# Tuning a minibinder against a Bacteroidota acylphosphatase

The starting design is a helical minibinder of 88 residues, with its first two helices lying against a loop and the adjoining helix of an acylphosphatase from Bacteroidota. All structures and binding effects here come from computation, and none has been observed in an experiment.

Target sequence: MKKCVMIIIEGKVQGVGFRYSALKKANEMGIKGFVRNKEDGSVYLEIEGEPELIEQFTEWCWRGPSWALVEKVNCQTIPHANFTSFVIR

Starting binder: RSASRISLSEALAIFQDMVEEEIRAGNLESLEVVIREAFEDLESEYGLSPREVRERFIRYLEKLRRKYAGSPSIQRVIRRAIRVVRAR

Backbone model:
Amino acid sequence: MKKCVMIIIEGKVQGVGFRYSALKKANEMGIKGFVRNKEDGSVYLEIEGEPELIEQFTEWCWRGPSWALVEKVNCQTIPHANFTSFVIR
Amino acid sequence: RSASRISLSEALAIFQDMVEEEIRAGNLESLEVVIREAFEDLESEYGLSPREVRERFIRYLEKLRRKYAGSPSIQRVIRRAIRVVRAR
Repeated sequence: MKKCVMIIIEGKVQGVGFRYSALKKANEMGIKGFVRNKEDGSVYLEIEGEPELIEQFTEWCWRGPSWALVEKVNCQTIPHANFTSFVIR
Repeated sequence: RSASRISLSEALAIFQDMVEEEIRAGNLESLEVVIREAFEDLESEYGLSPREVRERFIRYLEKLRRKYAGSPSIQRVIRRAIRVVRAR
């Protein structure tokens, strides 16, 4: 029923409000999980929700906020985490 | 830093525009989140001190107070934003 994935987003994706934009998007869609910046300049997420919404969110990650330049999105199914909210970590 | 990063002035403008958007919408929770991200990113990626970020946002928020002088509801949200920035 629920699907849980990890997502790694590479490109010019830090310093452009990506984490804030991801929080807004996740809340609009009812997706739970978290987003964080990684030291290598990527944005890392784990998200959980309805499979169709997970797919739509992953598609959005290729666009991101308008100032982002997304070069790569890696997505991988992971075990359910049973997230209860979406947070910036 | 990397030459591929956007400039400090571009990053500042982006965050200021996002803050203005949340102020216009009256979304206090989202406003605090975007302010937090702005401080974190401007400090870590561009090397600004918390004081430098605070000063730039206060100047911007004072401009917004003048821009929205005719809107009491927006003025209340701007005052909240100023308090959040000053508490950082």

On the binder's first helix, Ile14, Phe15 and Met18 cover the target's Gly15–Val16–Gly17 loop, Trp67 and Tyr20, while Glu22 meets target Tyr20 and Lys24. On its second helix, Val33 and Val34 rest on target Leu23 and Tyr20 respectively, and Glu37, Glu40 and Asp41 gather around target Arg19.

## Step 1: p.Glu37Gln

Binder Glu37 forms a salt bridge with target Arg19, hydrogen-bonds to the backbone of Arg19 and Tyr20, and lies against Gly17. Swapping it for glutamine is predicted to diminish binding. The variant cannot be placed reliably on the target. Glutamine has nearly the same shape, so the missing charge is the likely cause.

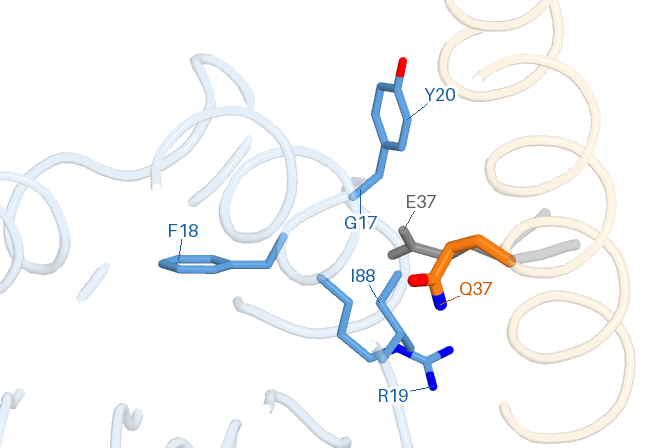
Close-up of p.Glu37Gln near target Arg19 and Tyr20, with the old side chain gray, the new one orange and target residues blue. Dashes in these pictures mark polar contacts in a single prediction; the discussion ignores those that don't recur across predictions.

## Step 2: p.Glu37Tyr

The same glutamate, paired with target Arg19, now becomes tyrosine. This ranks worse than the starting design, which remains the running best. The binding geometry is again uncertain, but a bulky neutral ring is presumably a poor substitute for a carboxylate beside arginine.

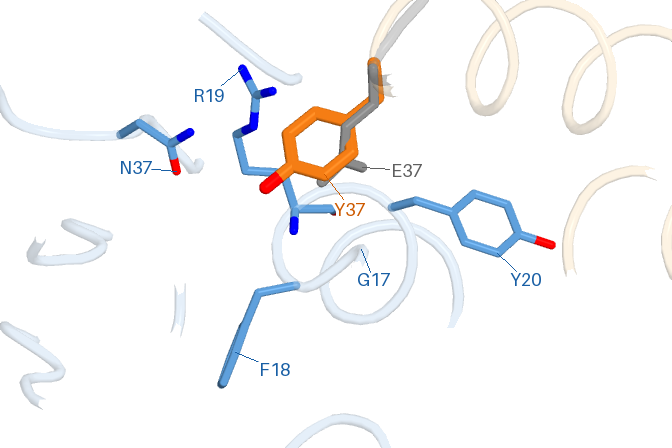
The p.Glu37Tyr variant laid onto the earlier design's pose, near target Arg19, Tyr20 and Asn37.

## Step 3: p.Ile6His/p.Asp41Glu/p.Ala69Arg

In the binder, loop residue Ile6 touches target Val16, Asp41 bonds with target Arg19 and Asn37, and loop residue Ala69 has no lasting contact. Together the changes are predicted to boost binding, and all three enter the running best.

His6 keeps the Val16 contact and adds a hydrogen bond to the backbone of target Trp67. Glu41 retains the salt bridge and trades Asn37 for the backbone of target Gly15, while Arg69 finds no steady partner. Binder Val33 leaves Leu23, and Glu37 shifts from Gly17 toward target Ile88. The new backbone bonds may explain the gain, but no single change can take the credit.

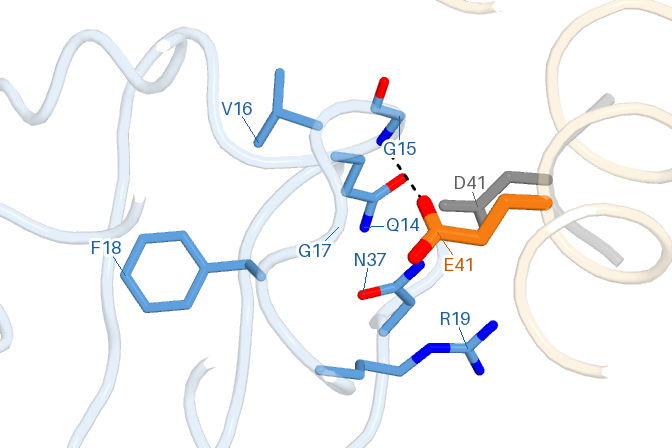
The p.Asp41Glu change, with target Gly15, Arg19 and Asn37.

## Step 4: p.Ala11Asn

Ala11, on the binder's first helix, only grazes target Gly15. With asparagine there, computed binding goes down. Asn11 hydrogen-bonds to the Gly15 backbone, but binder Phe15 loses its contact with that glycine. Space may be too tight for a larger residue to fit without disturbing its neighbors.

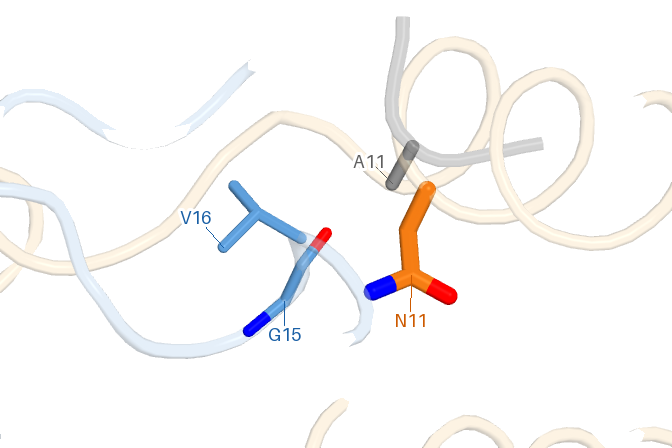
The p.Ala11Asn change beside target Gly15 and Val16.

## Step 5: p.Ala11Glu

Glutamate replaces the same alanine at the edge of target Gly15. Predicted binding is far weaker, and no dependable arrangement of the complex emerges. Crowding could again be responsible, compounded by the cost of partly burying a charge.

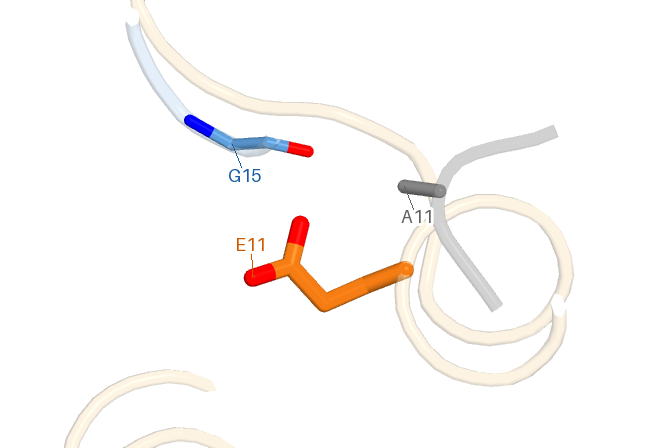
The p.Ala11Glu change next to target Gly15.

## Step 6: p.Glu37Gly

In the running best, binder Glu37 pairs with target Arg19 and leans on Ile88. Cutting it back to glycine ranks far worse. The model cannot settle on a placement. Glycine removes both charge and packing, and it probably loosens the second helix as well.

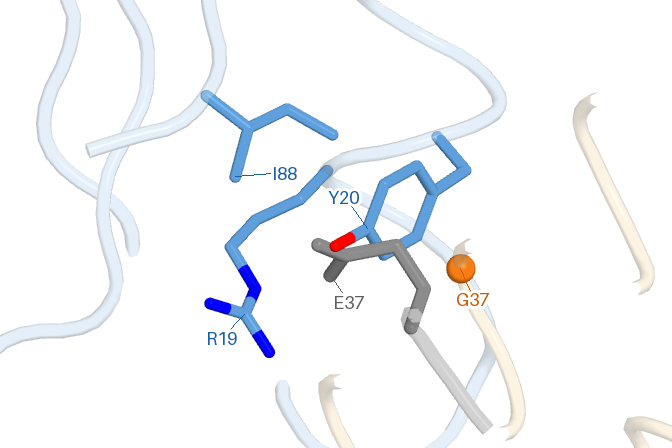
The p.Glu37Gly change, with target Arg19, Tyr20 and Ile88.

## Step 7: p.Glu37Asp

Here the binder's acid facing target Arg19 and Ile88 is shortened by one carbon. The change is predicted to be neutral, so Glu37 stays. Asp37 preserves the salt bridge and touches target Tyr20 and Ile88. Set beside glutamine, tyrosine and glycine, this suggests that negative charge matters more here than exact length.

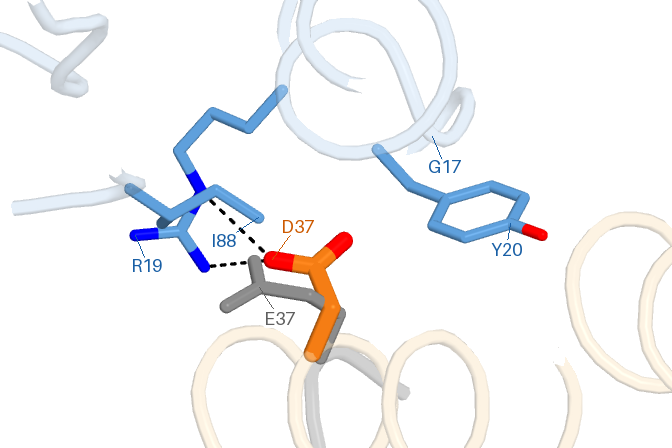
The p.Glu37Asp change among target Gly17, Arg19, Tyr20 and Ile88.

## Step 8: p.Ala3Gln

Ala3, in the binder's opening loop, brushes target Lys12. Glutamine leaves computed binding about where it was and is not kept. Although binder Glu37 picks up contact with target Tyr20, Gln3 itself hardly engages Lys12, probably remaining mostly in solvent.

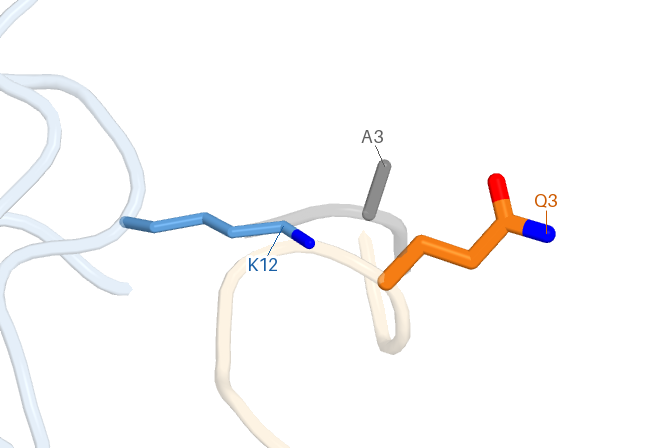
The p.Ala3Gln change near target Lys12.

## Step 9: p.Arg5Phe/p.Glu22Tyr/p.Glu45Met

Binder Glu22 hydrogen-bonds to target Tyr20 and forms a salt bridge with Lys24. Binder Arg5 only skims target Lys12, as Glu45 does Gln14 and Asn37. Replacing all three is predicted to be strongly deleterious, and leaves no trustworthy pose to inspect. Losing the Glu22 interactions is a plausible cause, though the other changes cannot be ruled out.

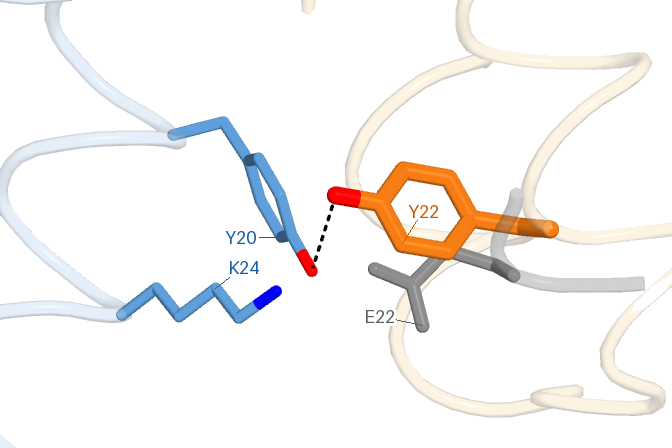
The p.Glu22Tyr change, with target Tyr20 and Lys24.

## Step 10: p.Ser30Tyr

Ser30, on the binder's second helix, scarcely reaches target Tyr20. Tyrosine is predicted to boost binding greatly and joins the running best.

Tyr30 lies across target Leu23 and Lys24 and hydrogen-bonds to Asn27. Binder Val33 moves from Tyr20 back to Leu23, while His6 loses target Val16. The gain likely comes from covering more of the target helix: the ring suits leucine and the hydrocarbon stem of lysine, and the hydroxyl suits a polar amide.

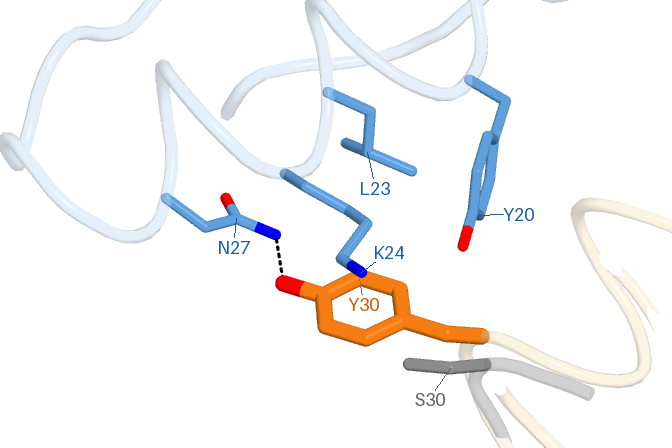
The p.Ser30Tyr change alongside target Tyr20, Leu23, Lys24 and Asn27.

## Step 11: p.Ala11Leu/p.Ile14Val/p.Glu37Asp

Binder Ala11 sits just at target Gly15, Ile14 rests on target Val16 and Trp67, and Glu37 contacts target Arg19, Tyr20 and Ile88. The combination ranks far worse than the running best.

Leu11 now presses on Gly15, and the other two keep their partners, but binder His6 loses its bond to the Trp67 backbone. Bulk at position 11 would fit the earlier results, and aspartate alone was neutral in an earlier background. The smaller Val14 may also contribute.

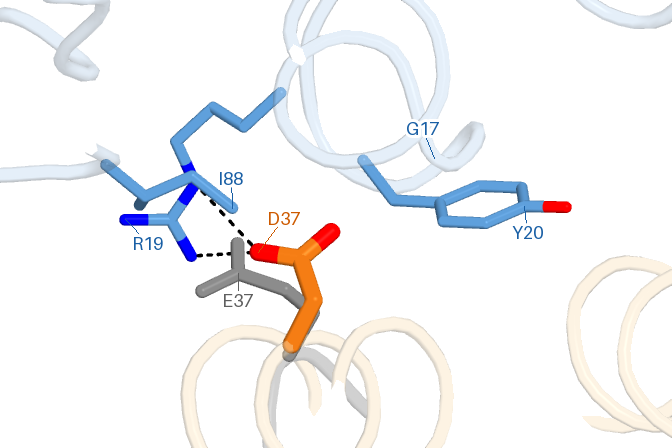
The p.Glu37Asp change, shown with target Gly17, Arg19, Tyr20 and Ile88.

## Step 12: p.Met18Phe

Met18, on the binder's first helix, lies against target Gly17 and Tyr20. Predicted binding is stronger with phenylalanine, which is carried forward. Binder Phe18 contacts only Tyr20, and Glu41 gains a hydrogen bond to target Asn37. A rigid aromatic ring may fit against the tyrosine better than flexible methionine does.

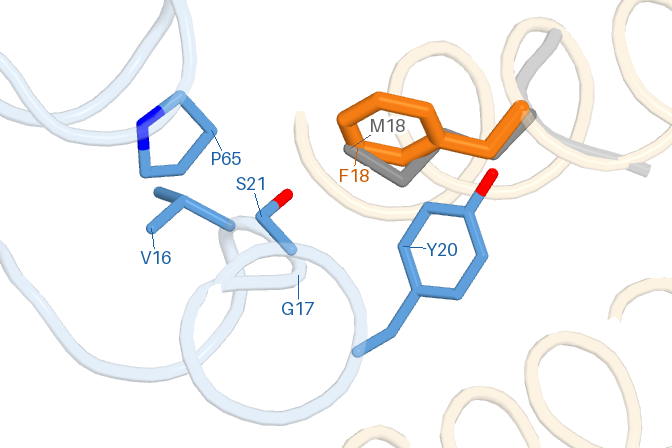
The p.Met18Phe change near target Val16, Gly17, Tyr20, Ser21 and Pro65.

## Step 13: p.Ser4Pro

Binder loop residue Ser4 makes glancing contact with target Gly11 and Lys12. Proline ranks about the same and is not adopted. Both Pro4 and binder His6 now rest against Lys12, but packing at this edge seems to be worth little.

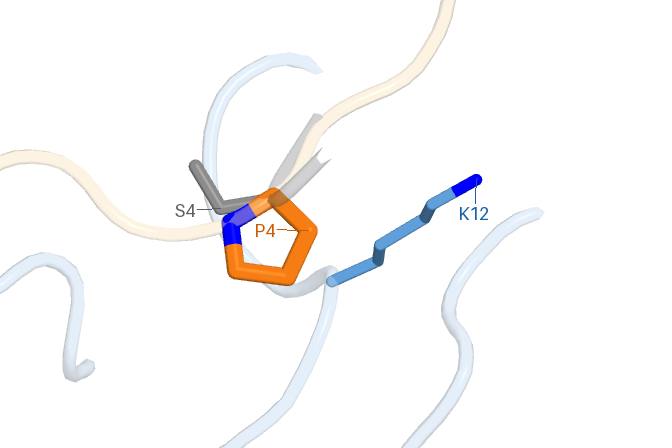
The p.Ser4Pro change beside target Lys12.

## Step 14: p.Ile14Met/p.Val34Ala/p.Ser73Ala

Binder Ile14 covers target Val16 and Trp67, Val34 touches target Tyr20, and Ser73, on the binder's fourth helix, has no stable target partner. With all three replaced, computed binding goes down.

Met14 and Ala34 keep the same neighbors, and Ala73 stays unengaged. Despite some new contacts elsewhere, binder Tyr30 loses target Leu23, and Glu41 loses its Arg19 salt bridge and Asn37 hydrogen bond. Altered packing may shift the helices, though the individual effects cannot be separated.

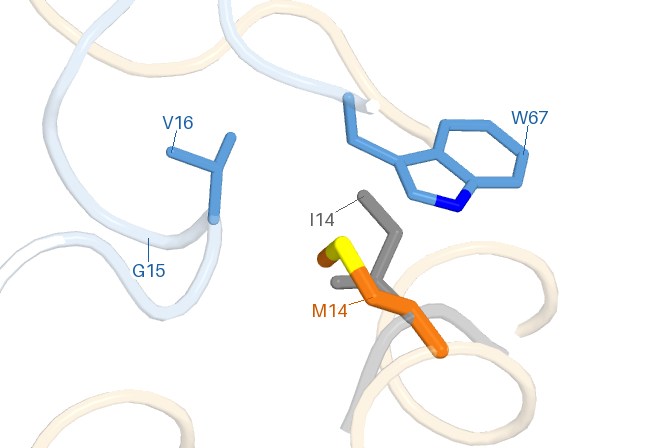
The p.Ile14Met change, with target Gly15, Val16 and Trp67.

## Step 15: p.Val33Ala

Binder Val33 sits against target Leu23. Trimming it to alanine is predicted to be deleterious. Ala33 hardly reaches Leu23 or Ile88, and binder Glu37 exchanges its Ile88 contact for Gly17 and backbone bonds to target Phe18 and Arg19. Those bonds apparently do not repay the lost hydrophobic contact.

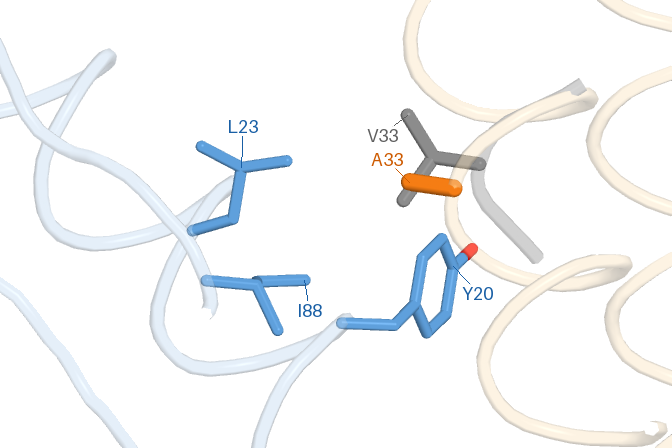
The p.Val33Ala change among target Tyr20, Leu23 and Ile88.

## Step 16: p.Ser4Pro/p.Tyr30Leu/p.Val34Ala

Binder Ser4 skirts target Gly11 and Lys12, Tyr30 engages target Leu23, Lys24 and Asn27, and Val34 meets target Tyr20. Predicted binding is weaker for this combination.

Pro4 has no persistent contact, Ala34 still touches Tyr20, and Leu30 holds only Lys24. Binder Val33 also loses Leu23, although Glu21 gains a salt bridge to target Lys24. Thinner coverage of the target helix is a likely reason, with either helix change possibly involved.

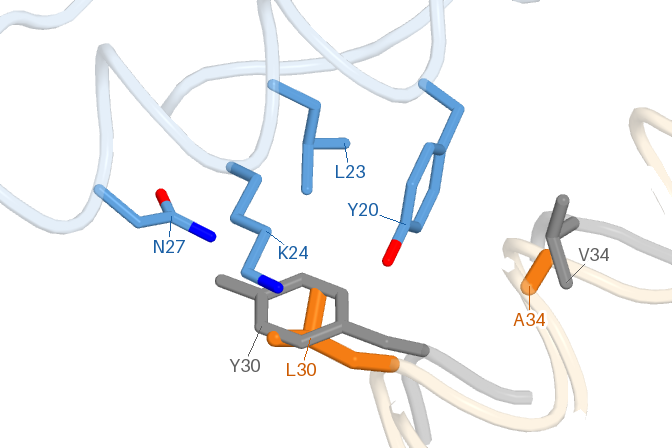
The p.Tyr30Leu/p.Val34Ala changes, with target Tyr20, Leu23, Lys24 and Asn27.

## The overall best

The design from step 12 is the overall best and ranks far better than the start. It carries p.Ile6His/p.Met18Phe/p.Ser30Tyr/p.Asp41Glu/p.Ala69Arg, and its interface is predicted with confidence.

Final binder: RSASRHSLSEALAIFQDFVEEEIRAGNLEYLEVVIREAFEELESEYGLSPREVRERFIRYLEKLRRKYRGSPSIQRVIRRAIRVVRAR

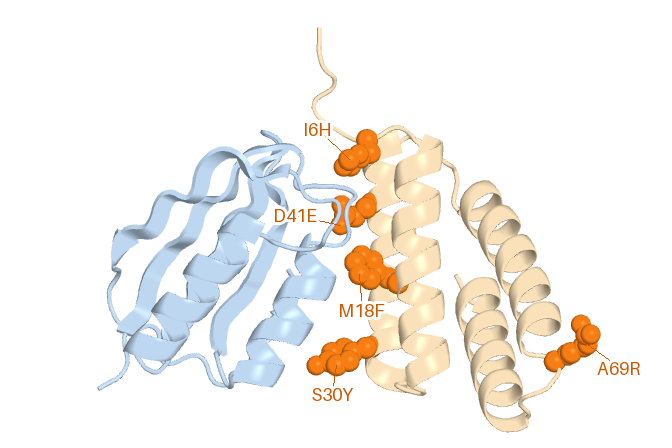
The whole final complex, with the target pale blue, the binder pale orange and side chains that differ from the start as orange spheres.

## What this target wants

The predictions favor acidic side chains around target Arg19, supplied by binder positions 37, 40 and 41. The evidence is clearest at 37, where aspartate can stand in for glutamate but every uncharged replacement tried ranks worse.

Along the target helix they favor aromatics: phenylalanine at binder position 18 against Tyr20, and tyrosine at 30 across Leu23, Lys24 and Asn27, supported by valine at 33. Binder His6, Ile14, Glu22, Val34 and Glu41 also carry the modelled interface, though they were varied only in combinations, and Phe15 and Glu40 were never varied.

They disfavor enlarging binder Ala11 beside target Gly15, even for an extra hydrogen bond, as well as removing the charge at 37 or shrinking Val33. The changes tried at binder positions 3 and 4 offer little predicted benefit.